# Fitting a minibinder to an acidic surface of Rumal_0416

A surface that mixes carboxylates with exposed aromatic and aliphatic side chains poses a chemical problem: a binder must cover the nonpolar groups without leaving nearby charges buried and unpaired. Here that surface belongs to the UPF0122 protein Rumal_0416 from Oscillospiraceae, and the binder is a helical miniprotein of 66 residues.

Target sequence: MAKSFEMYILLDLYGRLLTEKQFNIMDLYYNDDLSLGEVAAECGISRQGVHDAVKHCEKALEEYEEKLGLLKAQKAYVEELKEFKAQALDIFNECKRISLSRPIAEKTIVLLENLDSKLAEYETEEIIDEAAE

Starting binder: SMYRILRRAAVAARLYGFSRAEQIAIVRRVLKDYPPNRLADRFLRALEEDGGKSDPVEVLKKVLSQ

All structures and binding effects are computed, and none has been tested by experiment. Each candidate is made from and compared with the template, the best design so far. Mutations are always in the binder.

## Candidate 1: S65F+Q66G

In the binder's tail, Ser65 grazes target Lys3 and Phe5, while Gln66 forms a backbone-to-backbone hydrogen bond with Lys3. The pair of mutations is predicted to weaken binding. No reliable pose emerges, so neither the added bulk nor glycine's flexibility can be singled out.

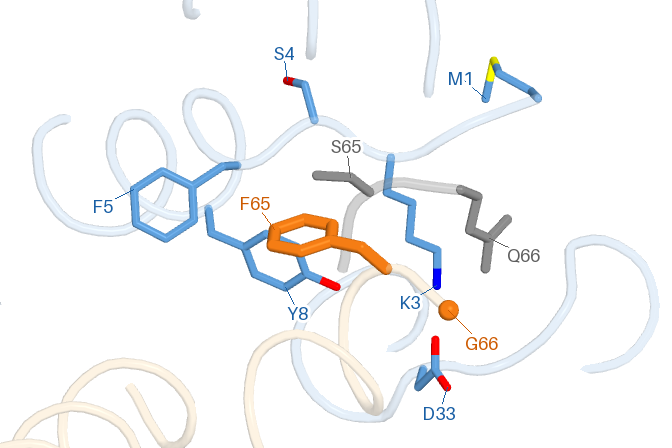
S65F+Q66G beside target Lys3 and Phe5, with old side chains gray, new ones orange and target residues blue. Each close-up shows one of several predicted models, with close polar atoms joined by dashes; the text goes by what most predictions agree on, which may be fewer bonds.

## Candidate 2: D55S+K61L

The binder's loop residue Asp55 has no lasting target contact, and its Lys61, in helix 4, rests on target Phe5. This candidate is predicted to bind better and becomes the template. Leu61 keeps Phe5 and adds target Ile127 and Ala131, while Ser55 finds no steady partner. Leucine plausibly suits this nonpolar patch, though removing a negative charge near an acidic target may also help.

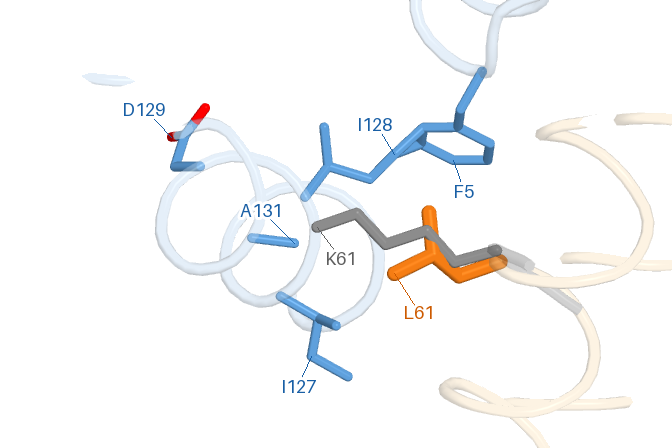
K61L with target Phe5, Ile127 and Ala131.

## Candidate 3: S65N

Binder Ser65 only brushes target Lys3 and Phe5. With asparagine, the modelled interaction gets stronger, and the mutation is carried forward. Asn65 lies against Phe5 and hydrogen-bonds to its backbone, probably because the amide reaches farther than a hydroxyl. Elsewhere, binder Arg7 gains a salt bridge to target Glu123.

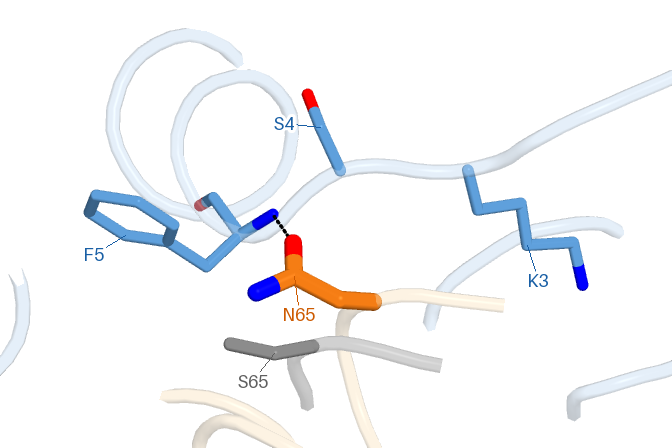
S65N with target Lys3, Ser4 and Phe5.

## Candidate 4: L64Q+N65Y

Binder Leu64, in helix 4, sits against target Phe5 and Tyr8, next to Asn65's bond with the Phe5 backbone. The candidate is far less likely to bind, by the model. Its placement is uncertain, but a polar group against aromatic rings and the loss of asparagine's hydrogen bond could both be costly.

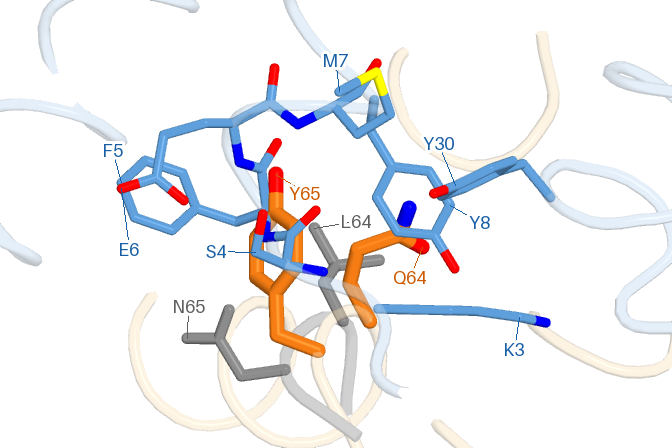
L64Q+N65Y laid onto the earlier design's pose, near target Phe5 and Tyr8.

## Candidate 5: L64I+N65D

The same binder residues change, Leu64 on target Phe5 and Tyr8, and Asn65 on Phe5. Predicted binding is much worse, with no dependable pose. Both replacements preserve size, which suggests that isoleucine's branching, aspartate's charge or both fit poorly.

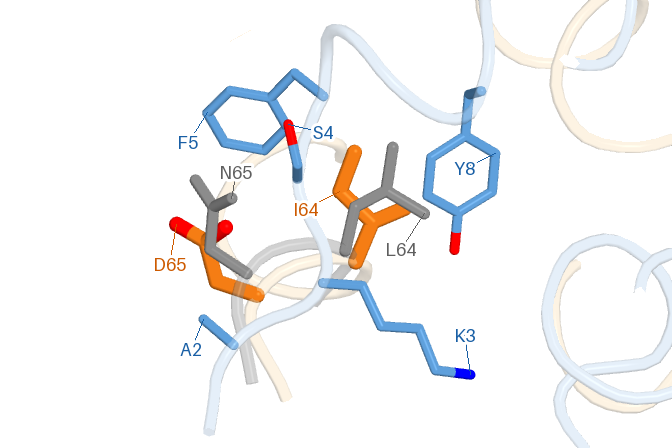
L64I+N65D with target Lys3, Phe5 and Tyr8.

## Candidate 6: R38K

Binder Arg38, in helix 3, touches target Leu34 and forms a salt bridge with Glu38. Lysine makes a poorer predicted binder. The salt bridge survives but the Leu34 contact goes, so arginine's broad guanidinium group seems to supply packing as well as charge.

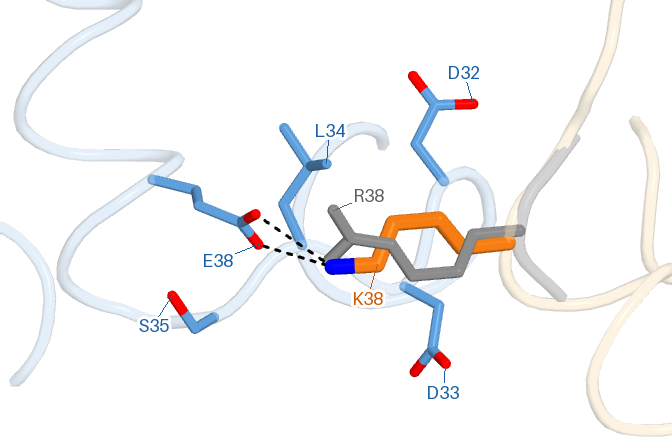
R38K with target Asp33, Leu34 and Glu38.

## Candidate 7: L61K+N65A

Binder Leu61 spans target Phe5, Ile127, Glu130 and Ala131, and binder Asn65 holds the Phe5 backbone. The modelled interaction gets much weaker. No trustworthy arrangement is found, but giving up nonpolar packing and a hydrogen bond together is a plausible cause.

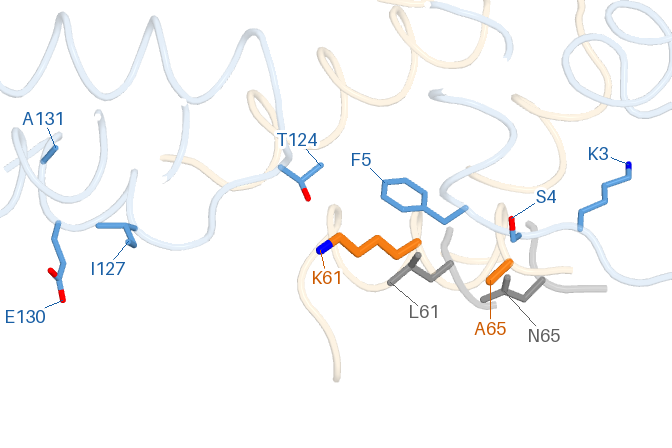
L61K+N65A with target Phe5, Ile127 and Ala131.

## Candidate 8: V57K+Q66E

Binder Val57, in helix 4, contacts target Ile127 and Glu130. Binder Gln66 hydrogen-bonds to the target's Lys3 backbone and, in this template, to Asp33. These mutations are predicted to weaken binding greatly, and the pose is unresolved. Lysine may cover Ile127 poorly, and glutamate may repel Asp33.

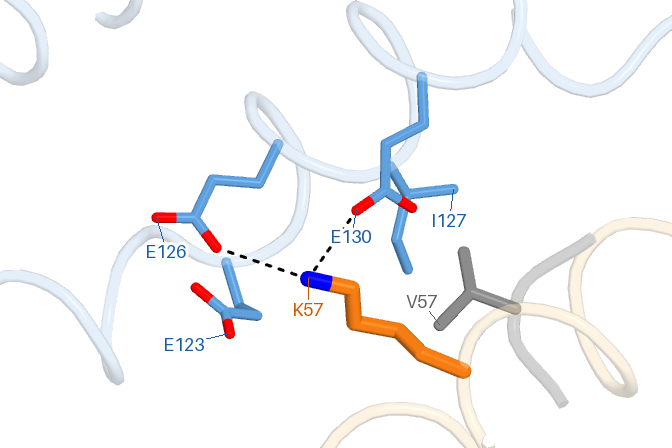
V57K with target Ile127 and Glu130.

## Candidate 9: R7M+R8K

In helix 1, binder Arg7 forms salt bridges with target Asp12 and Glu123, hydrogen-bonds to Thr124 and touches Ile127. Binder Arg8 leans on Glu123. The result is a far poorer predicted binder. Met7 retains only packing against Thr124, and Lys8 has no stable contact. Losing Arg7's polar network is a likely cause, although R8K may contribute.

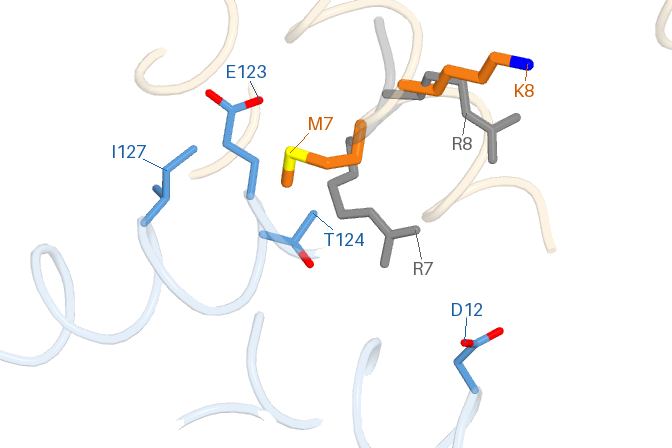
R7M+R8K with target Asp12, Glu123 and Thr124.

## Candidate 10: Y3L+L64V

Binder Tyr3, in helix 1, lies across target Tyr8, Ile9 and Asp12, and its backbone hydrogen-bonds to Asn31. Binder Leu64 meets target Phe5 and Tyr8. By the model, binding becomes much less likely, and the binder cannot be placed reliably. Both side chains shrink, perhaps leaving the surface around Tyr8 poorly covered.

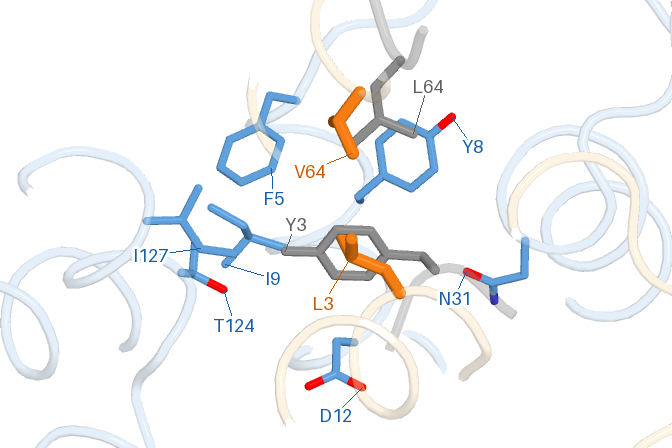
Y3L+L64V with target Phe5, Tyr8 and Ile9.

## Candidate 11: M2R+N65S

Binder Met2, in helix 1, rests on target Asn31, while binder Asn65 bonds to the Phe5 backbone. This candidate is predicted to bind far worse. Arg2 hardly reaches Asn31, Ser65 only skims target Lys3 and Phe5, and binder Tyr3 and Arg7 lose contacts with target Asp12. The result agrees with candidate 3 on asparagine's value, but M2R may share the cost.

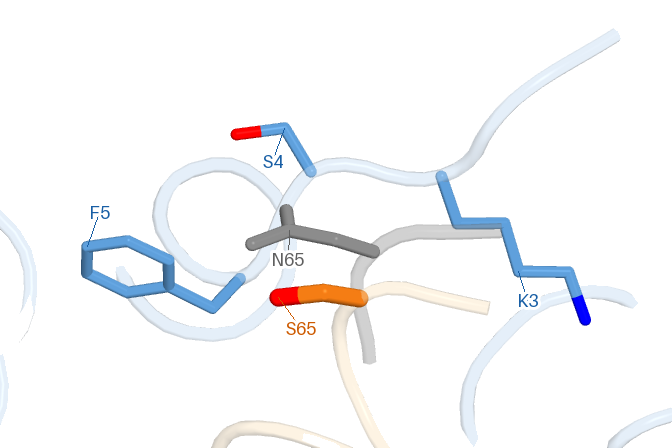
N65S with target Lys3, Ser4 and Phe5.

## Candidate 12: V11A+R38Y

Binder Val11, in helix 1, touches target Glu123 and Glu126, and binder Arg38 engages target Leu34 and Glu38. The modelled interaction weakens sharply, leaving no credible pose. Tyrosine cannot form the salt bridge and alanine offers less surface, so either could be responsible.

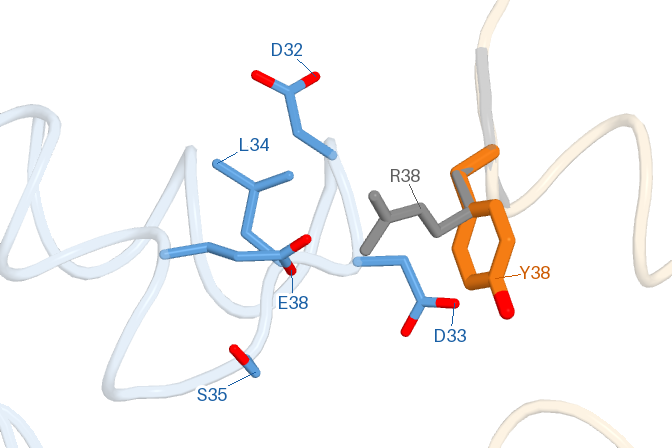
R38Y laid onto the earlier design's pose, near target Leu34 and Glu38.

## Candidate 13: N37R+S54E

Both positions are in binder loops. Asn37 hydrogen-bonds to target Asp32 and the Asn31 backbone, whereas Ser54 has no regular partner. The candidate is much less likely to bind, by the model, and its contacts cannot be assigned. Arginine may be too long for those close hydrogen bonds, and glutamate adds negative charge against an acidic target.

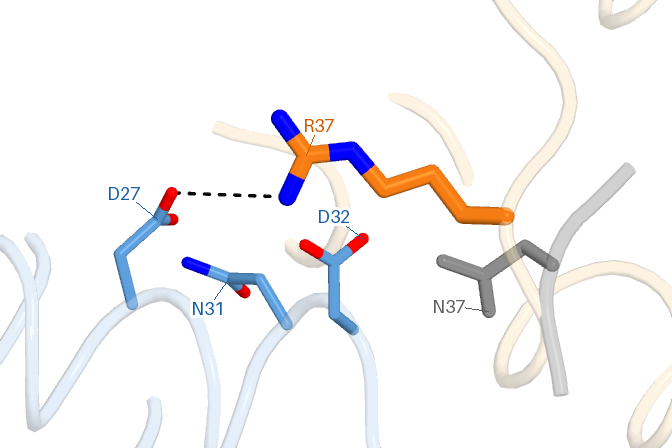
N37R with target Asp27, Asn31 and Asp32.

## Candidate 14: R8K+R38N

Binder Arg8 contacts target Glu123, and binder Arg38 reaches target Leu34 and Glu38. Together the mutations are predicted to weaken binding severely. There is no firm pose to inspect, but short, neutral asparagine would forfeit the Glu38 salt bridge. The share due to R8K is unknown.

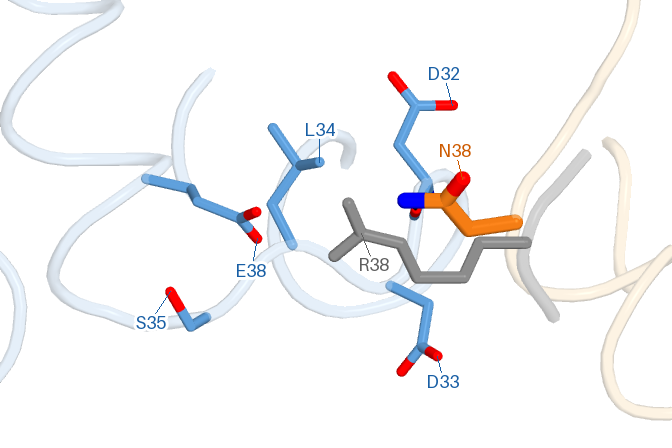
R38N with target Asp33, Leu34 and Glu38.

## Candidate 15: R7K+L61E

Binder Arg7 links target Asp12, Glu123 and Thr124, while binder Leu61 covers target Phe5, Ile127, Glu130 and Ala131. A much poorer predicted binder results, with no settled placement. Glutamate would put a charge on a nonpolar patch beside Glu130, and lysine may not sustain arginine's network.

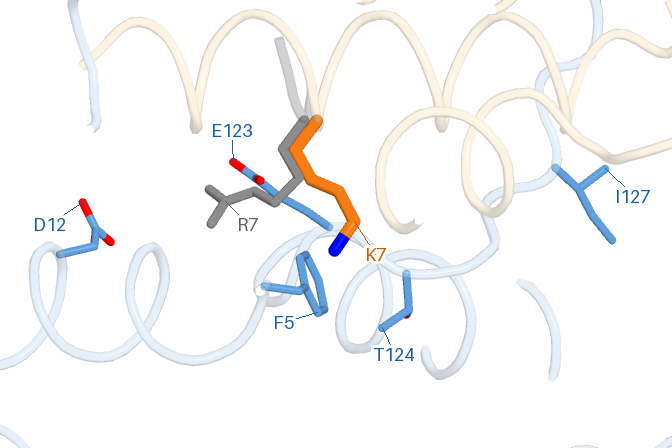
R7K with target Asp12, Glu123 and Thr124.

## Candidate 16: R38M+Q66E

Binder Arg38 pairs with target Glu38 and touches Leu34, and binder Gln66 bonds to target Lys3 and Asp33. The modelled interaction becomes far weaker. The geometry is uncertain, but both mutations make the binder more negative near target carboxylates, which is probably unfavorable.

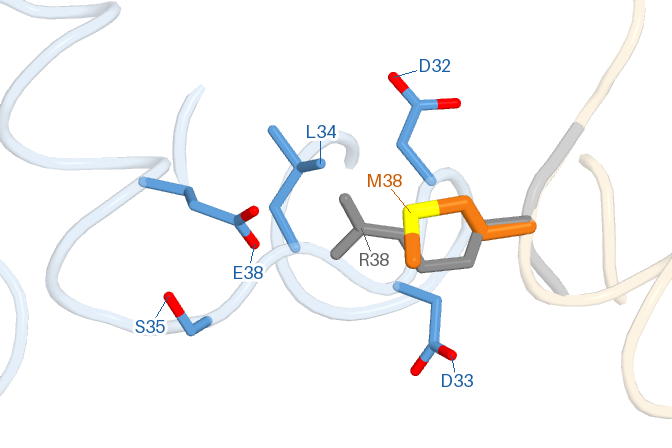
R38M laid onto the earlier design's pose, near target Leu34 and Glu38.

## Candidate 17: R7K+S55D

Binder Arg7 bridges target Asp12 and Glu123 and bonds to Thr124, while binder Ser55 just reaches target Glu130. The candidate is predicted to bind worse. Lys7 still touches Thr124 but trades its salt bridges for target Glu125 and a hydrogen bond to the Glu121 backbone. Asp55 makes no steady contact. These new partners may compensate only partly, and the milder loss suggests that L61E adds to the damage in candidate 15.

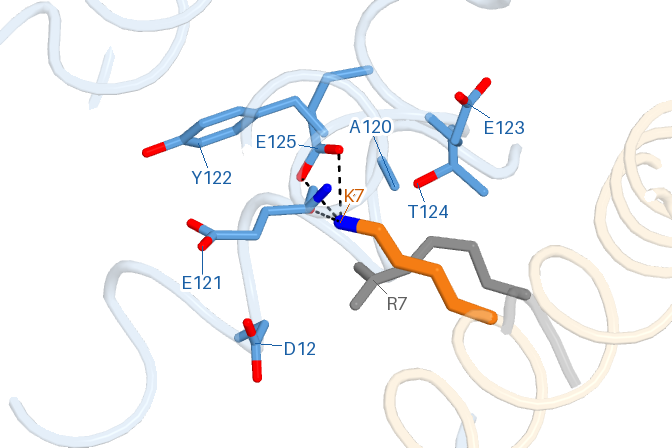
R7K with target Glu121, Thr124 and Glu125.

## Candidate 18: V30A+S54P

Neither binder Val30, in helix 2, nor the loop residue Ser54 keeps contact with the target. The mutations are predicted to strengthen binding, and both enter the template. Ala30 and Pro54 also lack steady partners, so contacts do not explain the gain. Proline might stiffen the loop before helix 4, but its effect is not isolated.

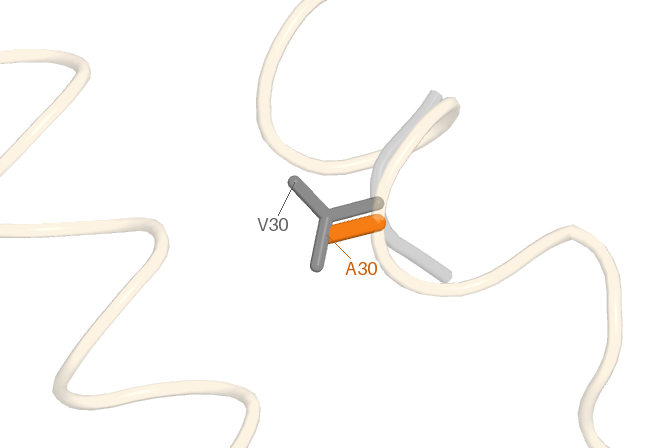
V30A, with no target residue close enough to be drawn.

## Candidate 19: L64V

Binder Leu64 lies against the rings of target Phe5 and Tyr8. With valine, the design is predicted to bind much worse and has no convincing pose. Valine is shorter, branches nearer the backbone and favors helices less, so leucine's reach and shape probably matter. This fits the losses with glutamine and isoleucine, and means candidate 10 says little about Y3L itself.

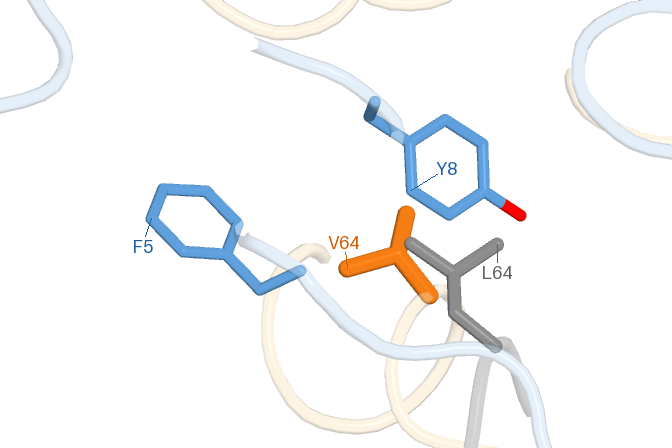
L64V with target Phe5 and Tyr8.

## The resulting design and what the target wants

Candidate 18 is the best overall. It carries V30A+S54P+D55S+K61L+S65N, has a confidently modelled interface and is predicted to bind far better than the start.

Final binder: SMYRILRRAAVAARLYGFSRAEQIAIVRRALKDYPPNRLADRFLRALEEDGGKPSPVEVLLKVLNQ

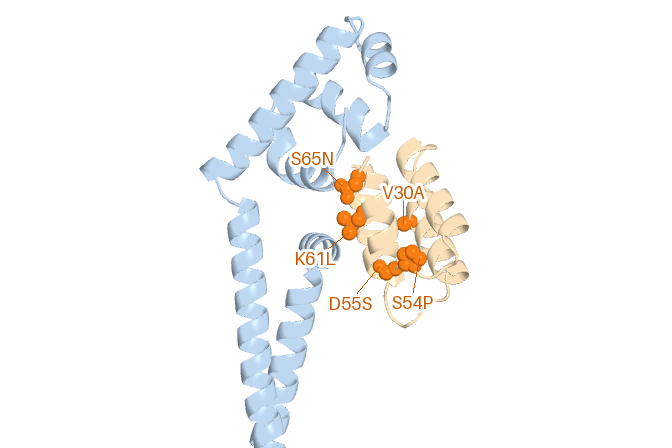
The final complex, with the target pale blue, the binder pale orange and side chains that differ from the start as orange spheres.

The predictions favor a nonpolar face on binder helix 4, with Val57, Leu61 and Leu64 covering target Phe5, Tyr8, Ile127 and Ala131. Beside it, they favor a neutral amide at binder position 65 to reach the Phe5 backbone. Binder Tyr3 extends the cover to target Ile9.

For the target's acids, they favor arginine: binder Arg7 between target Asp12 and Glu123, and binder Arg38 on target Leu34 and Glu38. Binder Arg4, Arg8, Arg14 and Arg42 add salt bridges, and binder Asn37 supplies hydrogen bonds to target Asn31 and Asp32. The evidence is cleanest for Arg38, Leu64 and Asn65, where single mutations isolate the effect. The other preferences rest on paired mutations or modelled contacts alone.

The predictions argue against charged or polar groups on the nonpolar face, shortening or reshaping Leu64, adding carboxylates near the target's own, and treating lysine as equivalent to arginine.